The binder covers a face of the molybdopterin synthase sulfur carrier subunit of core chlorophytes where several strands lie beside a short helix and the C-terminal tail. This surface mixes hydrophobic side chains with charged ones.

Target sequence: MVDVTVLFFARSRELSGTSEARISLQPGSTTKTLMQQLLSQYPQLEELQGNFVFSLNQEYLGVDEEQQLKSGDEVAVIPPISGG

The binder is a nanobody, numbered sequentially along its chain rather than by an antibody scheme.

Starting sequence: QVKLEESGGGLVQAGGSLRLSCAASGSISKLVEIGWFRQAPGKEREFVADILSIGDGPYYADSVKGRFTIYRDNYKNTVYLQMNSLKPEDTAVYYCNARGLSRRSDYWGQGTQVTVSS

Predicted starting complex, target first:
């Protein structure tokens, strides 16, 4: 299993109900696999689907960028601009 | 290390206004988010508003939309919460929170009391 820490900010924090979660994934999992698991565990995040910004270990990922995950990785889920 | 200092709380009549300030100092260049939470006696702490460094739009809890405005002064490294049309239900200790991209980068102020009398 690959164990990662997910950090939630702003609207993603509210929708998930937590600022941090530990997520276990199958070996070979990627940032796209993680997205699918997060939507399964926190279905309210569907409001943001496709509009998140990810960072992997404090480095922002580009749109459509996919990276393989390792145990101990930290992934931030940062929502886009939302109406105020 | 990041230090957050809140100010601007106090006693105000319903319908009135207050402005809270959260001054950030220290290693602030790595912060992603600065915002406000509040906690009334006997209740769980709840989100109020925040501002992200990579997004332009602030985000508000539904209970304060249209009444509260969060904004920042990058020169002073200070985030403000303008609270208008205050209600007794807004009475709480208000906490500034700042976070970076690391789980270790999570900082809280000491809190400032806001009391809204009817």
């Amino acid at each position: 299993m690959v164990d990662v820490t997910v950090l939630f900010f702003a609207r993603s924090r509210e929708l998930s109900g937590t600022s941090e979660a530990r997520i276990s994934l199958q070996p070979g999992s990627t940032t796209k696999t993680l997205m699918q698991q997060l939507l399964s565990q926190y279905p309210q995040l569907e409001e943001l689907q496709g509009n998140f910004v990810f960072s992997l270990n404090q480095e922002y990922l580009g749109v459509d960028e996919e990276q393989q995950l390792k145990s101990g990785d930290e992934v931030a889920v940062i929502p886009p601009i939302s109406g105020g | 290390q990041v230090k957050l200092e809140e100010s601007g709380g106090g006693l105000v009549q319903a319908g009135g206004s207050l402005r809270l300030s959260c001054a950030a100092s220290g290693s602030i260049s790595k912060l992603v988010e600065i915002g406000w939470f509040r906690q009334a006696p006997g209740k769980e702490r709840e989100f109020v508003a925040d501002i992200l460094s990579i997004g332009d739009g602030p985000y508000y809890a539904d209970s304060v939309k249209g009444r509260f405005t969060i904004y920042r002064d990058n020169y002073k490294n200070t985030v403000y919460l303008q609270m208008n049309s205050l209600k007794p239900e807004d009475t709480a200790v208000y906490y500034c929170n700042a976070r970076g991209l690391s789980r270790r980068s999570d900082y809280w102020g000491q809190g400032t009391q806001v009391t809204v009398s009817s």

All structures and outcomes here are computational predictions, with no experimental check behind them.

At the outset, the binder's CDR1 lies against target Phe9 and Arg13, CDR2 spans target Ala10, Tyr60 and Ile78, and CDR3 reaches from target Gln58 to Glu20. Each step mutates the parent sequence, the best design so far, and is judged against it. Mutations are always in the binder.

The first step changes Pro58 to Thr in CDR2 and Arg103 to Pro in CDR3. The pair outperforms the start in silico and is carried forward. Arg103 has a salt bridge to target Glu20 but sits near the like charge of target Arg22; proline gives up both and rests on target Leu7 and Glu74. Thr58 only brushes the target's tail. Proline may also stiffen CDR3, though neither mutation is tested alone.

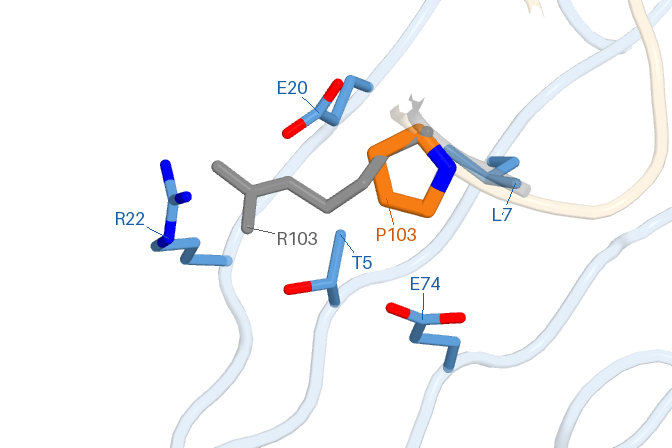
Arg103 to Pro, with the old side chain in gray, the new one in orange, and target Leu7, Glu20, Arg22 and Glu74 in blue. Each close-up shows one of several predicted models, with close polar atoms joined by dashes; a bond that most other predictions lack is treated as absent in the text.

Next, Ile54 to Arg in CDR2 has a neutral predicted effect and is not kept. Isoleucine lies against target Tyr60 and Ile78, while arginine only grazes target Ile81, so that packing appears dispensable here.

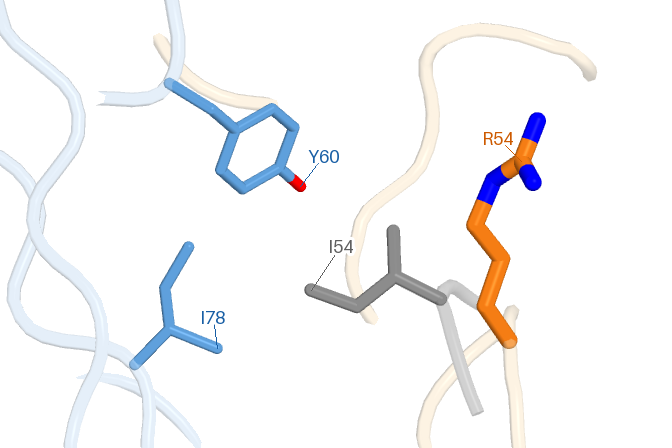
Ile54 to Arg, with target Tyr60 and Ile78.

Leu52 to Trp, Tyr59 to Thr and Arg104 to Tyr together underperform by a wide margin in silico. Tryptophan trades target Ala10 for Phe9, Ile78 and Ile81, but binder Val32 loses its contact with Ile78. The shorter Thr59 no longer reaches target Arg11 or Gly83, and Tyr104 cannot replace the salt bridge to target Glu74. Any of these could contribute.

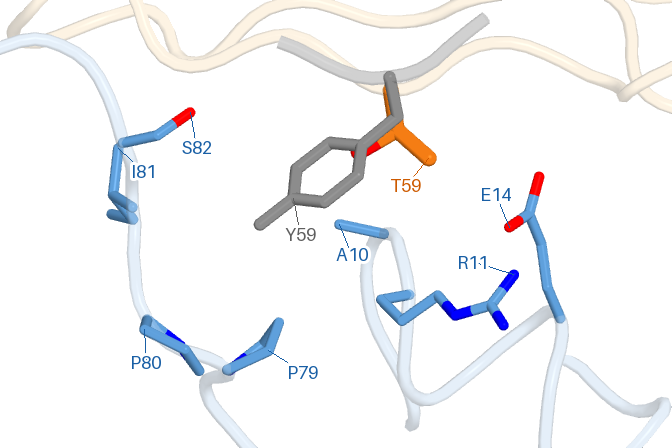
Tyr59 to Thr, with target Ala10, Arg11 and Pro79 through Ser82.

For Lys30 to Ser, Asp50 to Glu and Pro103 to Tyr, the predicted effect is strongly negative. Glu50 keeps the salt bridge to target Arg13, and Tyr103 leaves target Leu7 while gaining a backbone hydrogen bond to Glu74. The clearest loss is in CDR1, where serine forfeits lysine's salt bridge to target Glu59 and its hydrogen bond to the target's Gln58 backbone.

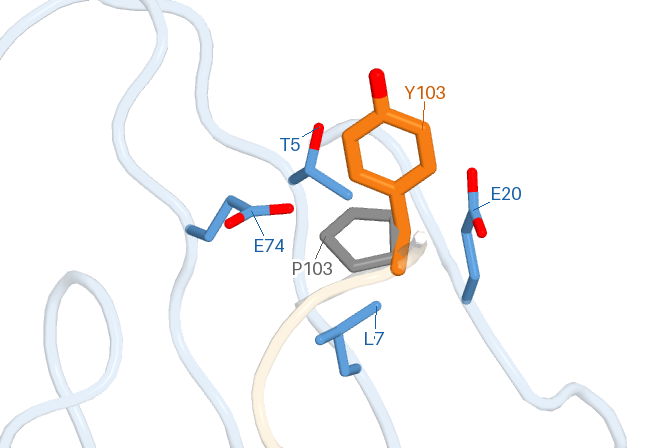
Pro103 to Tyr, with target Leu7, Glu20 and Glu74.

The following step combines Ile54 to Arg, Gly55 to Tyr and Tyr59 to Asn, all in CDR2. It outperforms in silico and becomes the parent sequence. Where glycine offers almost no contact, Tyr55 covers target Ile78 and Pro80, and binder Leu52 now meets both as well. Arg54 lies on target Tyr60, Asn59 retains target Arg11, and framework Phe47 gains target Glu14. Since Arg54 alone is neutral, the other mutations probably matter, perhaps by enlarging the hydrophobic contact.

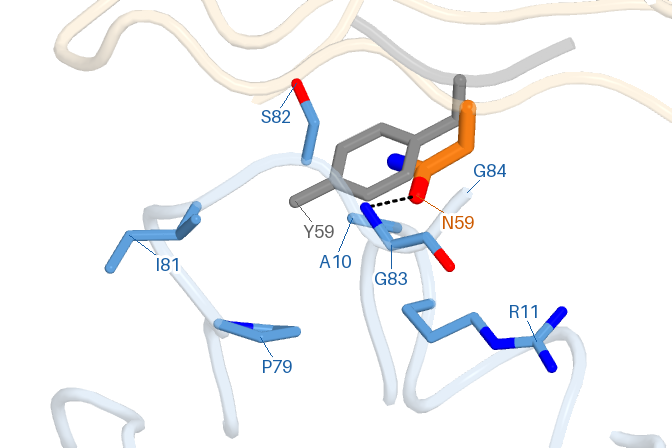
Tyr59 to Asn, with target Ala10, Arg11 and Ile81 through Gly84.

Changing Val32 to Ile, Asp56 to Lys and Thr58 to Leu has a large negative predicted effect, and no reliable complex emerges. In the parent sequence, Val32 fits against target Phe9 and Ile78, Asp56 skims the tail, and Thr58 hydrogen-bonds to target Ser82. Leucine lacks threonine's hydroxyl, but the cause cannot be assigned.

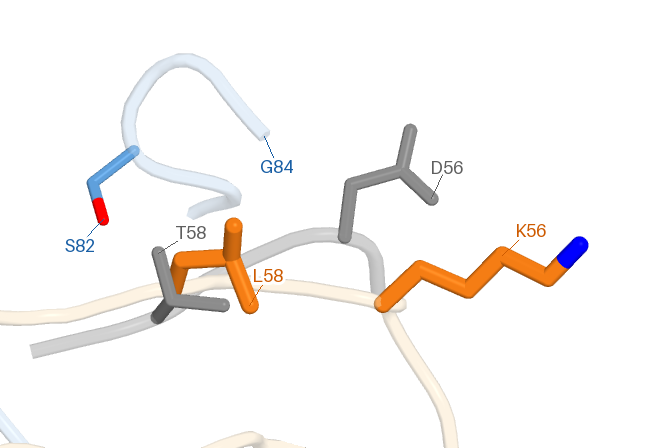
Thr58 to Leu and Asp56 to Lys, with target Ser82 and Gly84.

On its own, Leu52 to Gln underperforms in silico. Leucine touches target Ala10, Ile78 and Pro80, whereas glutamine keeps only Ala10. Binder Val32 and Tyr55 also lose Ile78, and binder Gly57 loses its backbone hydrogen bond to Pro80. Leucine thus seems to organize its neighbors around this nonpolar patch.

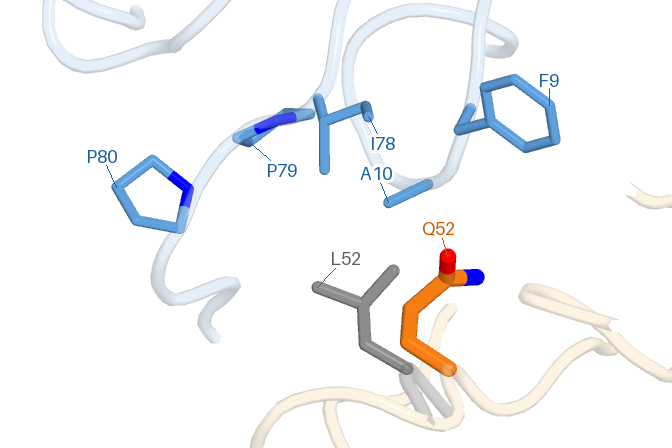
Leu52 to Gln, with target Ala10, Ile78 and Pro80.

With Leu52 to Asn, the predicted effect is also negative. Asparagine makes only glancing contact with target Ile78, and the same neighboring contacts disappear. Because it is close to leucine in size, polarity is the likelier problem.

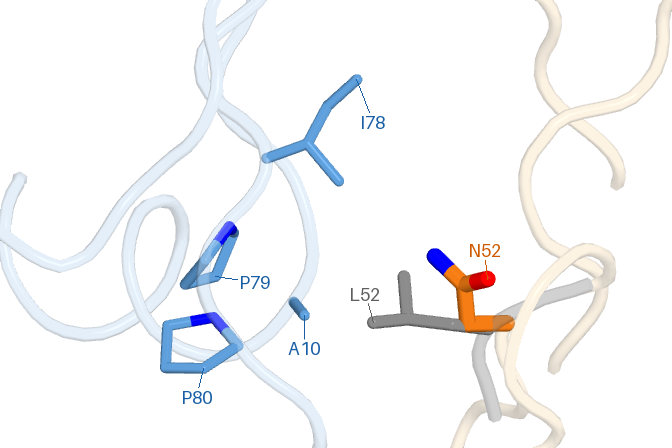
Leu52 to Asn, with target Ala10, Ile78, Pro79 and Pro80.

A step making Arg54 to Asp, Gly100 to Ile and Pro103 to Gly underperforms heavily in silico. Asp54 scarcely reaches target Tyr60, Ile100 adds no real packing, and Gly103 loosens the contact with target Leu7 and Glu74. Binder Arg104 also loses its salt bridge, which suggests that CDR3 has changed shape.

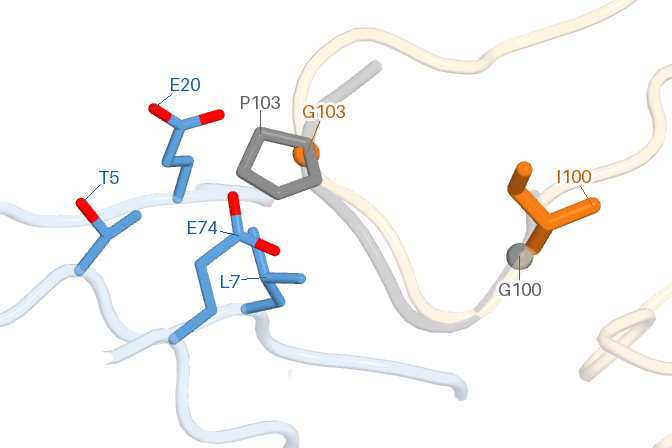
Pro103 to Gly and Gly100 to Ile, with target Leu7, Glu20 and Glu74.

The predicted effect of Asn59 to Leu, Leu101 to Asn and Ser102 to Met is negative. Leu59 shifts from target Arg11 to Ala10 and Glu14, while Met102 stays on target Gln58. Asn101 gains a hydrogen bond to target Ser55 but leaves Tyr60, and Arg104 again loses its salt bridge. The new polar contact apparently does not cover these losses.

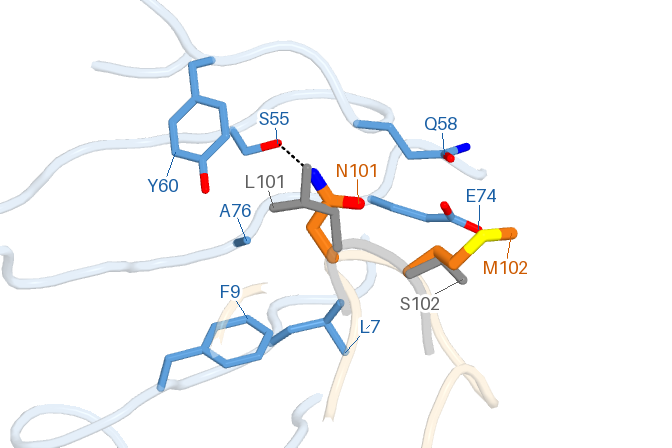
Leu101 to Asn and Ser102 to Met, with target Ser55, Gln58, Tyr60 and Glu74.

Leu52 to Phe with Leu101 to Tyr greatly underperforms in silico, giving no dependable placement of the binder. The rings may be too bulky where the leucines fit, one by target Ile78 and the other against target Gln58 and Tyr60.

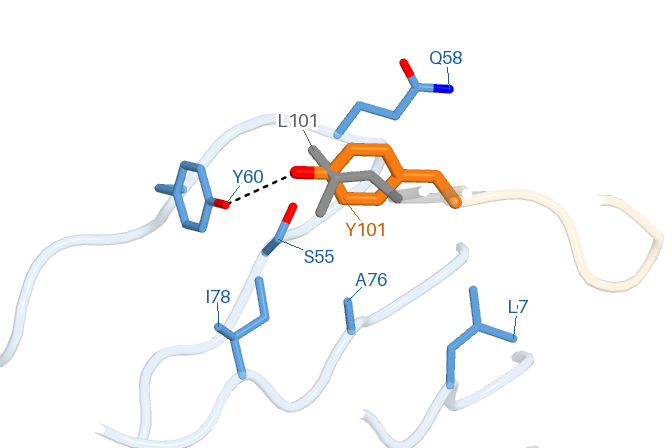
Leu101 to Tyr, with target Ser55, Gln58, Tyr60 and Ile78.

Pairing Arg54 to Val with Leu101 to Val has a strongly negative predicted effect, again without a trustworthy structure. Both original residues touch target Tyr60, and valine may be too short to reach it.

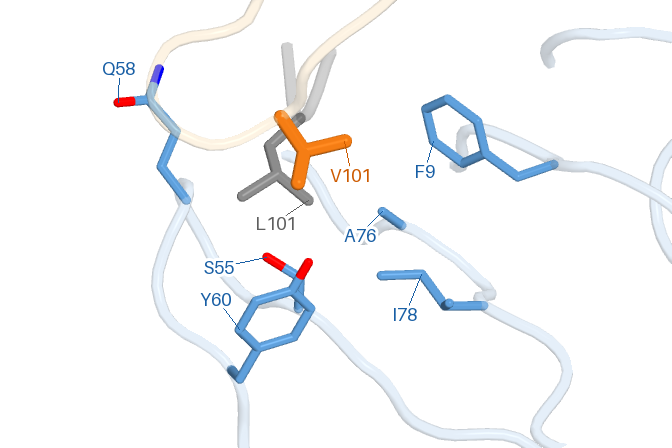
Leu101 to Val, with target Ser55, Gln58 and Tyr60.

Arg54 to Ser plus Leu101 to Glu likewise underperforms severely in silico, leaving the binding mode uncertain. Beyond altering both partners of target Tyr60, it would bring a negative charge near target Glu59, a possible further cost.

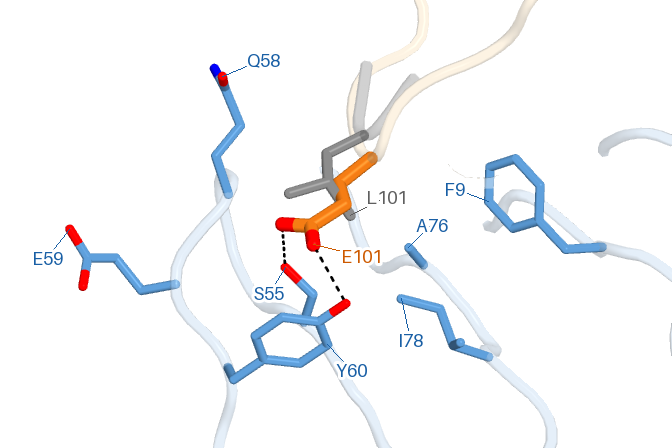
Leu101 to Glu, with target Gln58, Glu59 and Tyr60.

When Asp56 to Thr, Arg99 to Gln and Pro103 to Thr are combined, the predicted effect is sharply negative. Thr56 and Thr103 add hydrogen bonds to target Pro80 and Glu74, respectively. However, Gln99 drops arginine's hydrogen bonds to the backbone of target Phe8 and Ser19, along with most of its contact with Phe9, and binder Thr58 loses a bond to target Ser82. Arg99 may be worth keeping despite the like charge of nearby target Arg13.

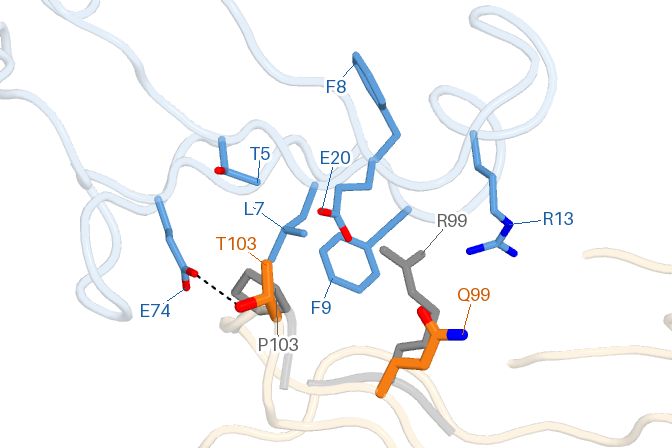
Pro103 to Thr and Arg99 to Gln, with target Leu7, Phe8, Phe9, Arg13 and Glu74.

Val32 to Asp, Arg99 to Thr and Leu101 to Met underperform drastically in silico, and no convincing complex forms. Aspartate would place a charge against target Phe9 and Ile78, and threonine probably cannot reach arginine's backbone partners. Methionine's share is unknown.

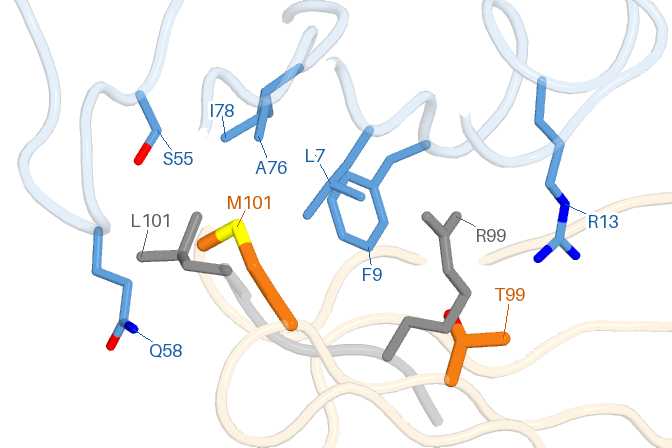
Leu101 to Met and Arg99 to Thr, with target Phe9, Arg13, Ser55 and Gln58.

For Ser105 to Leu in CDR3, the predicted effect is positive, and this becomes the parent sequence. Serine has no stable target contact, and leucine only grazes target Gln58. Elsewhere, binder Lys30 gains packing on that glutamine and a salt bridge to target Glu59, while binder Ser102 hydrogen-bonds to target Glu74. The benefit seems indirect, perhaps from better positioned loops.

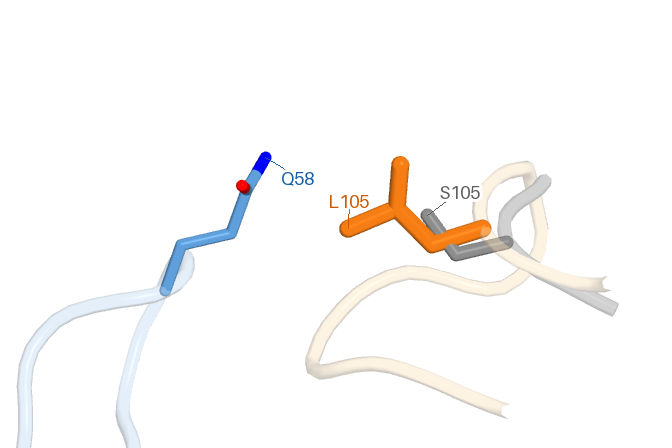
Ser105 to Leu, with target Gln58.

Together, Asp50 to Asn, Thr58 to Val and Arg104 to Lys underperform markedly in silico. Though conservative, each removes a polar link: the salt bridge to target Arg13, the backbone hydrogen bond to target Ser82, and the salt bridge to target Glu74, respectively. Leu52 also slips off target Ile78 and Pro80. Lysine retains the charge but may lack arginine's reach.

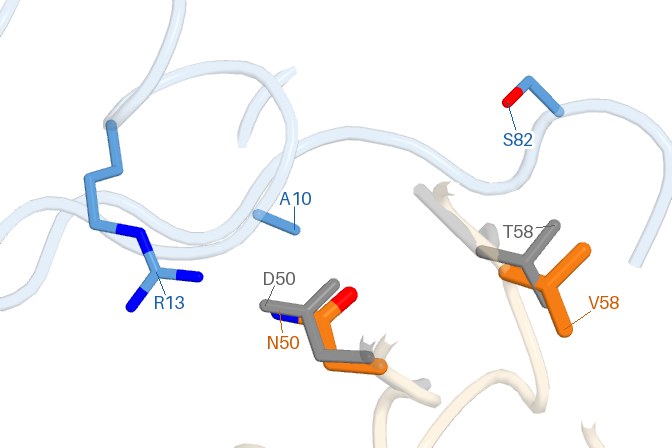
Thr58 to Val and Asp50 to Asn, with target Ala10, Arg13 and Ser82.

Tyr55 to Leu with Leu101 to Trp has a large negative predicted effect. Tryptophan extends its contacts to target Ser55, Ala76 and Ile78, but Leu55 gives up target Val53 and Ile78, and binder Lys30 loses its hold on target Gln58 and Glu59. Added bulk may simply displace better contacts.

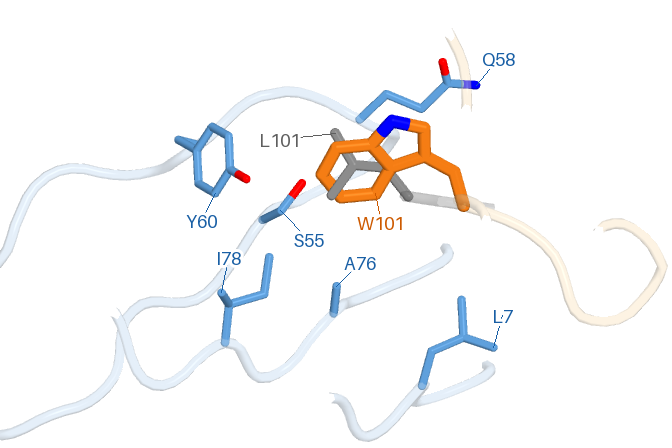
Leu101 to Trp, with target Ser55, Gln58, Tyr60, Ala76 and Ile78.

The best design is therefore the one produced by Ser105 to Leu, which also carries Ile54 to Arg, Gly55 to Tyr, Pro58 to Thr, Tyr59 to Asn and Arg103 to Pro. It far outperforms the start in silico, and its interface is predicted with confidence.

Final sequence: QVKLEESGGGLVQAGGSLRLSCAASGSISKLVEIGWFRQAPGKEREFVADILSRYDGTNYADSVKGRFTIYRDNYKNTVYLQMNSLKPEDTAVYYCNARGLSPRLDYWGQGTQVTVSS

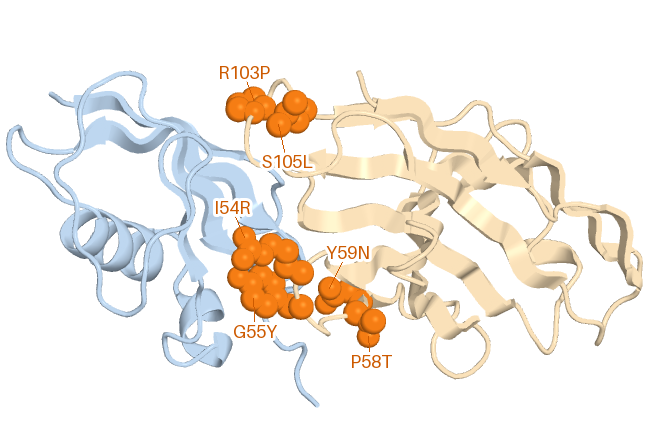
The final complex, with the target in pale blue, the binder in pale orange, and side chains that differ from the start as orange spheres.

Against this target, the predictions favor nonpolar cover for Phe9, Ile78 and Pro80, supplied by binder Val32, Leu52 and Tyr55. They also favor leucine at binder position 101 against target Gln58 and Tyr60, proline at 103 against target Leu7, and leucine at 105 on the fringe. Around these, the preferred polar residues are binder Glu33 and Asp50 for target Arg13, Lys30 for target Glu59, Arg104 for target Glu74, Thr58 for target Ser82, and Arg99 for the backbone of target Phe8 and Ser19.

The predictions disfavor polar amides at binder position 52 most directly. Large rings at 52 or 101, other replacements of Leu101, shortening Arg99 and removing the salt bridges all look unfavorable too, although that evidence comes only from combined mutations.